Student: The target is a DUF2794 domain-containing protein from Alphaproteobacteria.

Target sequence: MVHVGEPQAPNPRSVQPVIAFSRHELMQILSVYGRKVAAGEWRDYAMDFLKERALFSIYARVSERPLYVVEKNPKLRNKQGQYMVINQQGRILKRGHDLAQVLRVLDPDLVVVG

Starting antibody Fv: VH: QVQLQESGPGLVKPSETLSLTCTVSGFSSGRDYWHWVRQAPGKGLEWLGVIRSDGGSLYNTPFTSRLTISVDTSKNQFSLKLSSVTAADTAVYYCARNIRSALKHWGQGTLVTVSS VL: EIVLTQSPDFQSVTPKEKVTITCRASQSVFGILHWYQQKPDQSPKLLIKHAAQLLSGIPSRFSGSGSGTDFTLTINSLEAEDAATYYCQQDFEIPRTFGQGTKLEIK

Predicted complex (target, then binder):
């Protein structure tokens, strides 16, 4: 088979889609975070918006590895769900389709409002 | 502990590609985020994009067609290429690092002038 | 894109005075807002992250407050070395954006 060497059309995708938390999702996460900071359990956080996932990383101390990570990965929404909480050892503590339900692993008093 | 230093040509002709390298000492973990930020003379700061050594890159919308950020962990370096430059791309270019959300470590900046 | 508008653009200030710089976001960034100081011919220096968390080594005369859309950087007793341009920056969404800057000069 002979390829004639035609120049390939450039890929027109100029904007990389990113995965971020929606405003509603962030309100849910920050509500839990605020309660835990007030209780003295958590000290700091970081947010990451990546090509395939969004991360909310929770820290007990400024320079340590995250204590928990809340992850959104839309590629998993048709499997066990796109939301998960991961602990410091990398173990998934909870995953699911409903962020409020997943966040209950970090804050059992969280009330899910429909 | 972390030190960043920009290097590259200070003069680039219009329509050519601006190419810069940031050299990092004290490169520590795969959780670090490496940013490029620029500042036109007398103007404010403009975020260009970010790369994570174990994740993807993200670019500011006006730059997605012209900007490439890459990392070479074996050399503790990350780089910027900005194609099709014009006089509007004249700026001081900074590399910066965050471990968390804020940009704690910055290079000294390098002026790049786009001129014939 | 979230636009950050700082006020004032420029302020001439007397040493020992209290200085307040504001940053208003076009939509809520919750508390995911940072403050930087940039002196002439220098790179920016992180002062405050997450609205109010003062970085180690930054003088206690600097403080930050606010949430949602309205944020304030305060310098409680200005010193001559604080003459600089100050920027707020949101890290809530992509693209990350900076305010236009507030330049402080000493009278």
């Amino acid at each position: 088979m002979v390829h004639v060497g035609e120049p390939q059309a450039p890929n027109p995708r100029s904007v990389q889609p990113v995965i971020a938390f929606s405003r509603h999702e962030l309100m849910q996460i920050l509500s839990v975070y605020g309660r835990k900071v007030a209780a003295g359990e958590w000290r700091d956080y970081a947010m990451d918006f990546l090509k395939e996932r969004a991360l909310f990383s929770i820290y007990a101390r400024v320079s340590e590895r995250p204590l928990y990570v809340v992850e959104k990965n839309p590629k998993l929404r048709n499997k066990q769900g796109q939301y998960m909480v991961i602990n410091q050892q990398g173990r998934i503590l909870k995953r699911g389709h409903d962020l409020a339900q997943v966040l209950r692993v970090l804050d059992p008093d969280l009330v899910v409002v429909g | 502990q972390v030190q960043l230093q920009e290097s590259g040509p200070g003069l680039v002709k219009p329509s050519e590609t601006l190419s810069l390298t940031c050299t990092v000492s004290g490169f520590s973990s795969g959780r670090d985020y490496w940013h490029w930020v620029r500042q036109a003379p007398g103007k404010g700061l403009e975020w260009l994009g970010v790369i994570r050594s174990d994740g993807g890159s993200l670019y500011n919308t006006p730059f997605t067609s012209r900007l490439t950020i890459s990392v070479d962990t074996s050399k503790n370096q990350f780089s910027l290429k900005l194609s099709s430059v014009t006089a509007a791309d004249t700026a001081v270019y900074y590399c910066a690092r965050n471990i968390r959300s804020a940009l704690k470590h910055w290079g000294q900046g390098t002026l790049v002038t786009v001129s014939s | 894109e979230i636009v950050l508008t700082q006020s004032p653009d420029f302020q001439s200030v007397t040493p020992k005075e209290k200085v307040t710089i504001t940053c208003r976001a076009s939509q809520s960034v919750f508390g995911i807002l940072h403050w930087y100081q940039q002196k002439p011919d220098q790179s920016p220096k992180l002062l405050i992250k997450h609205a109010a968390q003062l970085l180690s080594g930054i003088p206690s005369r600097f403080s930050g407050s606010g949430s949602g859309t309205d944020f304030t950087l305060t310098i409680n007793s200005l010193e001559a070395e604080d003459a600089a341009t100050y920027y707020c920056q949101q890290d809530f969404e992509i693209p990350r954006t900076f305010g236009q800057g507030t330049k402080l000069e000493i009278k």

All structures and binding changes discussed here are computational predictions, not experimental observations.

With each chain numbered sequentially, what comes of heavy chain (HC) serine 57 to glutamine, HC tyrosine 59 to leucine and light chain (LC) phenylalanine 92 to tryptophan?

Tutor: Both original HC residues graze target Gln16, and LC Phe92 rests against target Leu26. The variant is predicted to diminish binding. None of the replacements holds a contact, and tryptophan may be too bulky here.

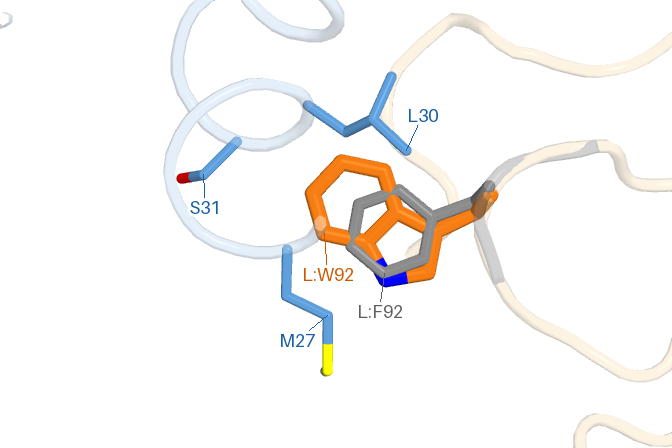
LC phenylalanine 92 to tryptophan, old binder overlaid on the new pose, with the old side chain gray, the new orange, and target Met27, Leu30 and Ser31 blue. Throughout, dashed lines are the polar contacts of just the one model drawn; only those that persist from model to model count as bonds in the text.

Student: What about HC serine 29 to phenylalanine, LC serine 28 to methionine and LC isoleucine 32 to leucine?

Tutor: HC Ser29 has no stable contact, the LC Ser28 backbone hydrogen-bonds to target Arg23, and LC Ile32 meets target Tyr45 and Met47. This is a predicted loss. The binder shifts, LC Leu32 meets target Leu30, Tyr33 and Tyr45, and the backbone bond disappears, which may contribute.

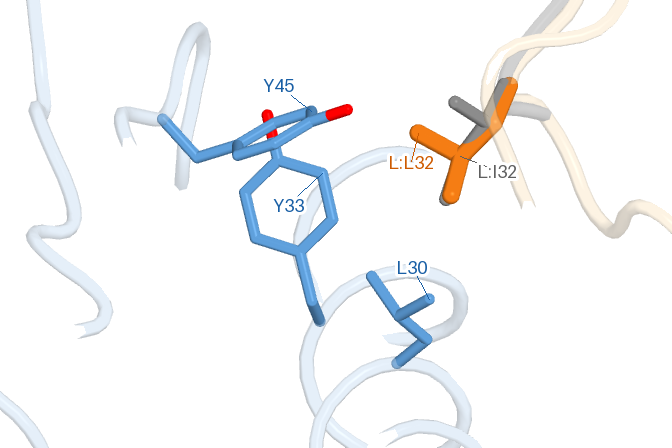
LC isoleucine 32 to leucine near target Leu30, Tyr33 and Tyr45, old binder overlaid on the new pose.

Student: And HC arginine 100 to leucine, LC glutamate 93 to tyrosine and LC arginine 96 to valine?

Tutor: HC Arg100 forms a salt bridge with target Asp44 and lies against target Tyr59. LC Glu93 and LC Arg96 brush target Phe49 and Met47, respectively. The predicted loss is large. The binder cannot be placed reliably, so blaming the missing salt bridge is only an inference.

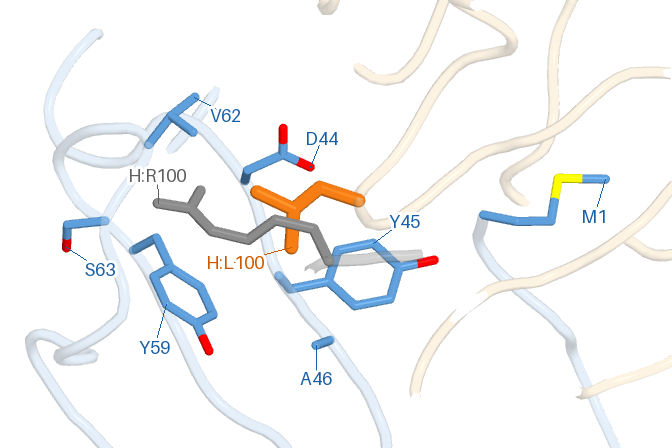
HC arginine 100 to leucine near target Asp44 and Tyr59.

Student: How about HC serine 101 to asparagine, LC glutamine 53 to methionine and LC phenylalanine 92 to isoleucine?

Tutor: HC Ser101 skims target Tyr45 and Ala46, LC Gln53 skims target Arg43 and Asp44, and LC Phe92 meets target Leu26. These mutations are predicted to boost binding and enter the parent sequence. In a shifted pose, HC Asn101 contacts target Ala46 and hydrogen-bonds to the target's Met47 backbone, perhaps through its longer reach. LC Met53 meets target Asp44, LC Ile92 keeps target Leu26, and LC Gln27 gains target Arg23. No mutation can take sole credit.

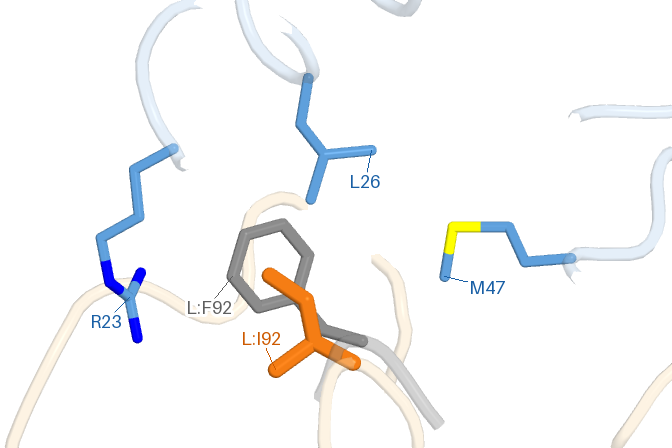
LC phenylalanine 92 to isoleucine near target Arg23, Leu26 and Met47.

Student: What follows from HC tyrosine 59 to phenylalanine, HC arginine 100 to tyrosine and LC serine 28 to threonine?

Tutor: HC Tyr59 has no lasting contact, HC Arg100 engages target Asp44, Ala46, Tyr59 and the Ser63 backbone, and LC Ser28 bonds to target Arg23. Binding is predicted to diminish sharply. LC Thr28 keeps its backbone bond, but HC Tyr100 only lies against target Ala46, Tyr59 and Val62, and HC Asn101 loses its hold. A ring apparently cannot replace arginine's charge.

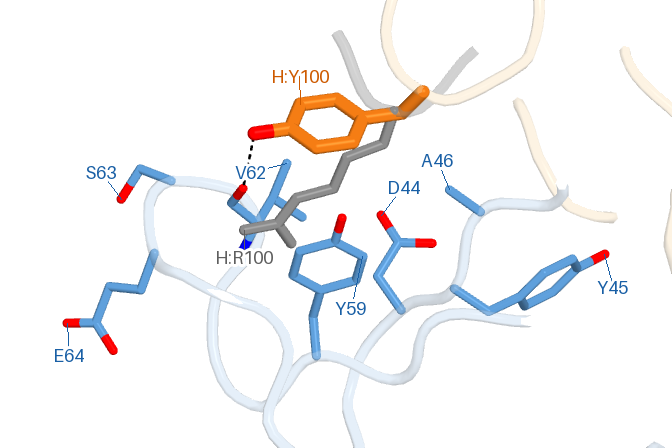
HC arginine 100 to tyrosine near target Asp44, Ala46, Tyr59 and Val62.

Student: And HC arginine 31 to lysine, HC tyrosine 33 to phenylalanine and LC serine 28 to threonine?

Tutor: HC Arg31 lacks a regular partner, HC Tyr33 hydrogen-bonds to target Asp48, and LC Ser28 to target Arg23. A large predicted loss follows. LC Thr28 retains its bond, though LC Phe30 leaves target Arg23. HC Phe33 still touches target Asp48 but has no hydroxyl to bond with it, a likely cost.

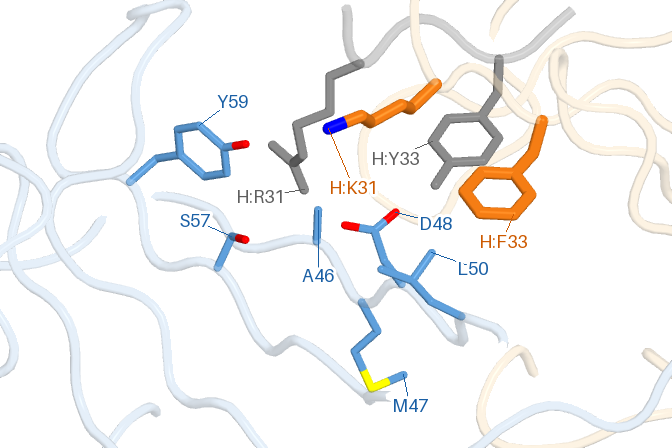
HC tyrosine 33 to phenylalanine and HC arginine 31 to lysine near target Asp48, Leu50 and Tyr59.

Student: What about HC arginine 100 to histidine, LC lysine 49 to histidine and LC histidine 50 to methionine?

Tutor: HC Arg100 and LC Lys49 form salt bridges with target Asp44, while LC His50 hydrogen-bonds to it and touches target Tyr45. The result is a predicted loss. The binder moves, HC His100 hydrogen-bonds to target Asp44, LC His49 only grazes it, and LC Met50 meets target Tyr33 and Tyr45. Mostly neutral histidines probably suit this acid less well, despite a new bridge elsewhere from HC Arg52 to target Asp48.

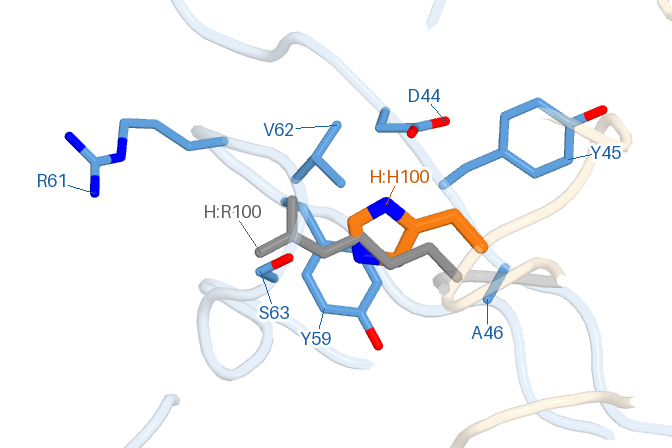
HC arginine 100 to histidine near target Asp44, Tyr45, Tyr59 and Val62.

Student: How do HC glycine 56 to valine, HC serine 57 to isoleucine, LC phenylalanine 30 to leucine and LC proline 95 to leucine fare?

Tutor: Of these, only LC Phe30 has persistent contacts, with target Arg23, Leu26, Met27 and Leu30. The variant brings a predicted gain and becomes the parent sequence. LC Leu30 keeps the hydrophobic partners on that helix, HC Val56 brushes target Val18 and Phe49, and HC Ile57 brushes target Val15. LC His50 gains hydrogen bonds to target Tyr45, so the benefit may be partly indirect.

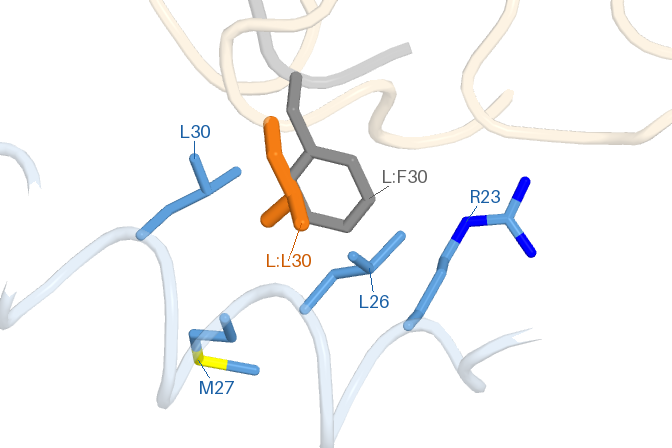
LC phenylalanine 30 to leucine near target Arg23, Leu26, Met27 and Leu30.

Student: And HC leucine 58 to tyrosine, HC arginine 100 to tyrosine and LC glutamate 93 to tyrosine?

Tutor: HC Leu58 touches target Val18, HC Arg100 pairs with target Asp44, and LC Glu93 now pairs with target Arg23. This is predicted to diminish binding greatly. In a different pose, HC Tyr100 and LC Tyr93 touch those charged partners without salt bridges, again suggesting that complementary charge matters.

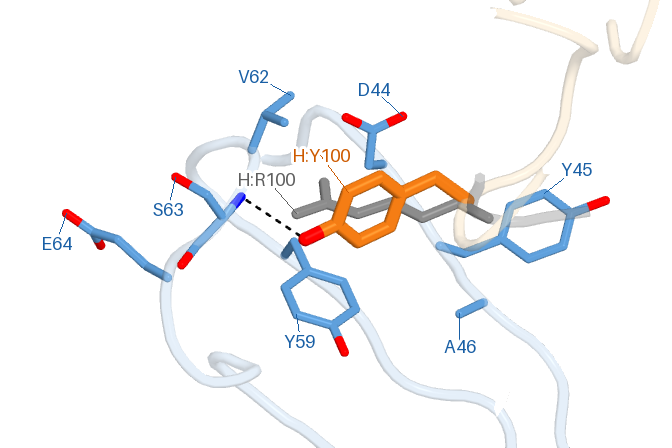
HC arginine 100 to tyrosine near target Asp44, Tyr59 and Val62.

Student: What of HC tyrosine 33 to histidine, HC tyrosine 59 to aspartate, LC leucine 30 to methionine and LC isoleucine 92 to lysine?

Tutor: HC Tyr33 bonds to target Asp48, HC Tyr59 meets target Val15, and LC Leu30 and LC Ile92 cover the helix around target Leu26. There is a large predicted loss. The pose shifts and no replacement keeps a stable contact. Placing charges beside hydrophobic surfaces may be partly responsible.

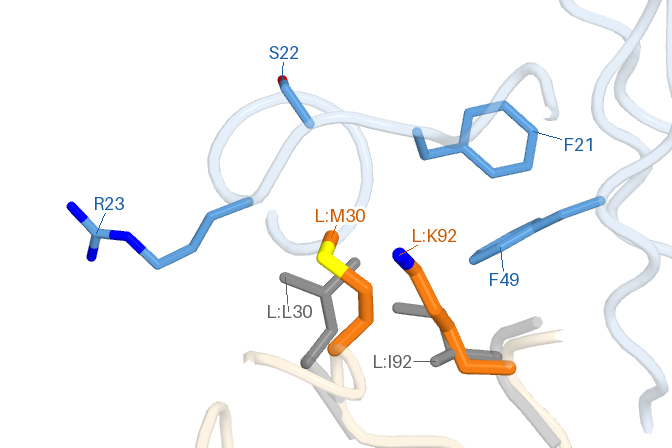
LC leucine 30 to methionine and LC isoleucine 92 to lysine near target Phe21, Arg23 and Phe49, old binder overlaid on the new pose.

Student: How about HC tyrosine 33 to phenylalanine, LC glycine 31 to proline and LC isoleucine 32 to phenylalanine?

Tutor: HC Tyr33 bonds to target Asp48, LC Gly31 skims target Leu30 and Tyr45, and LC Ile32 contacts target Leu30 and Met47. The combination is predicted to diminish binding. LC Pro31 presses against target Leu30, and LC Phe32 adds target Leu26 and Tyr45. However, hydrogen bonds from HC position 33 and LC His50 vanish, possibly outweighing the extra packing.

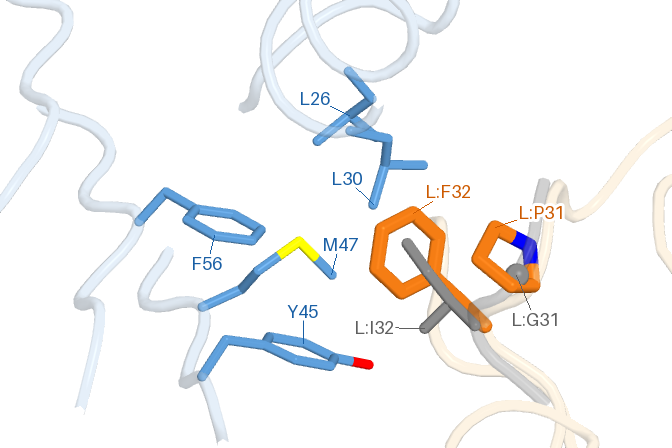
LC isoleucine 32 to phenylalanine and LC glycine 31 to proline near target Leu26, Leu30, Tyr45 and Met47.

Student: And HC leucine 58 to alanine, LC isoleucine 32 to phenylalanine and LC isoleucine 94 to leucine?

Tutor: HC Leu58 meets target Val18, LC Ile32 meets target Leu30 and Met47, and LC Ile94 meets target Val18 and Phe49. This is a predicted gain, carried forward as the parent sequence. HC Ala58 and LC Leu94 make only faint contact, but LC Phe32 spans target Leu26, Leu30, Tyr45, Met47 and Phe56. Its ring plausibly fills a hydrophobic patch between helix and strands, though its effect is not isolated. HC Asn101 switches its hydrogen bonding to target Asp44 and the Tyr45 backbone.

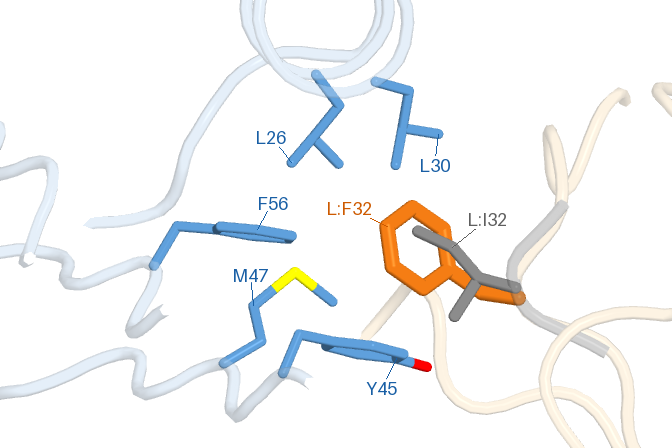
LC isoleucine 32 to phenylalanine near target Leu26, Leu30, Tyr45, Met47 and Phe56.

Student: What happens with HC tryptophan 34 to leucine, HC isoleucine 99 to valine, LC glycine 31 to proline and LC phenylalanine 32 to leucine?

Tutor: Neither HC residue holds the target, LC Gly31 grazes target Leu30, and LC Phe32 covers that patch. Binding is predicted to diminish. LC Pro31 settles against target Leu30, but LC Leu32 retains only target Tyr45 and Met47. Reduced coverage is a likely factor, although the HC mutations could disturb the antibody's own packing.

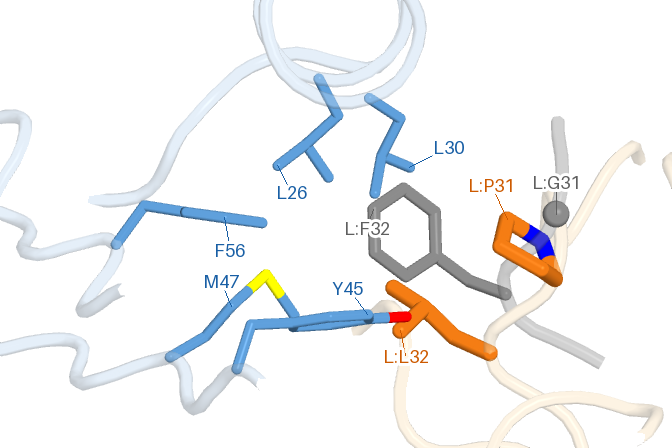
LC phenylalanine 32 to leucine and LC glycine 31 to proline near target Leu30, Tyr45 and Met47.

Student: And HC arginine 31 to histidine, HC aspartate 54 to glutamine, HC tyrosine 59 to tryptophan and LC leucine 94 to asparagine?

Tutor: HC Arg31 and HC Asp54 skim the regions around target Asp48 and Lys51, respectively. HC Tyr59 lies along target Arg13 and Ser14, and LC Leu94 brushes target Val18 and Phe49. The outcome is a predicted loss. HC Trp59 moves a backbone bond from target Ser14 to Val15, LC Asn94 meets target Phe49, and the other replacements disengage. HC Arg52 loses its salt bridge to target Asp48, which may explain the decline.

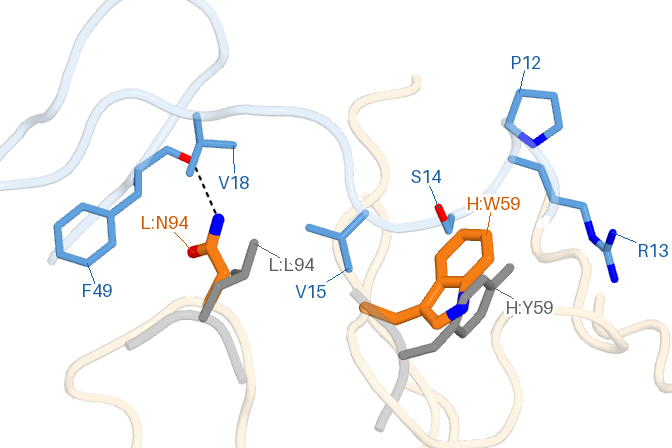
HC tyrosine 59 to tryptophan and LC leucine 94 to asparagine near target Arg13, Ser14, Val15 and Phe49.

Student: What about HC alanine 58 to glutamate, LC glycine 31 to aspartate and LC glutamate 93 to leucine?

Tutor: HC Ala58 lightly contacts target Ser14 and Val15, LC Gly31 grazes target Leu30, and LC Glu93 pairs with target Arg23. The variant is predicted to diminish binding substantially. HC Glu58 finds no partner, LC Asp31 hydrogen-bonds to target Tyr45, and LC Leu93 meets target Phe49. Losing the salt bridge and adding charge beside the hydrophobic patch could both hurt.

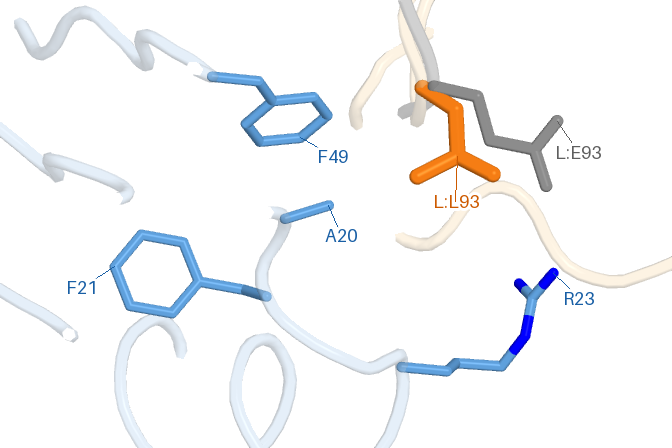
LC glutamate 93 to leucine near target Arg23 and Phe49.

Student: Which design comes out best overall?

Tutor: The current parent sequence, with a large predicted gain over the start. It carries HC Val56, Ile57, Ala58 and Asn101, plus LC Leu30, Phe32, Met53, Ile92, Leu94 and Leu95.

Its sequence: VH: QVQLQESGPGLVKPSETLSLTCTVSGFSSGRDYWHWVRQAPGKGLEWLGVIRSDGVIAYNTPFTSRLTISVDTSKNQFSLKLSSVTAADTAVYYCARNIRNALKHWGQGTLVTVSS VL: EIVLTQSPDFQSVTPKEKVTITCRASQSVLGFLHWYQQKPDQSPKLLIKHAAMLLSGIPSRFSGSGSGTDFTLTINSLEAEDAATYYCQQDIELLRTFGQGTKLEIK

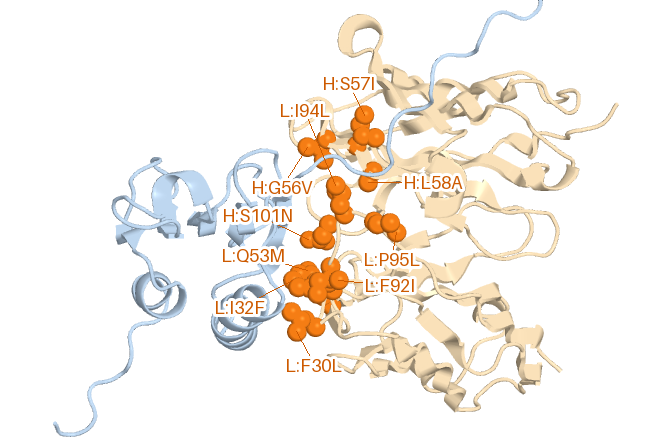
The final complex, with the target pale blue, the binder pale orange and side chains that differ from the start as orange spheres.

Student: What does this target want from a binder?

Tutor: The predictions favor hydrophobic packing alongside matched charges. Aliphatic LC Leu30 and LC Ile92 cover the helix around target Leu26, while aromatic LC Phe32 reaches across to the strands. Target Asp44 takes positive HC Arg100 and LC Lys49, plus a hydrogen bond from HC Asn101. Target Asp48 takes the HC Tyr33 hydroxyl and positive HC Arg52, and target Arg23 takes negative LC Glu93.

Because the mutations come in groups, individual effects remain inferences. Still, the predictions argue against removing those charges or that hydroxyl, and against tryptophan or lysine at LC 92, leucine at LC 32, and proline or aspartate at LC 31.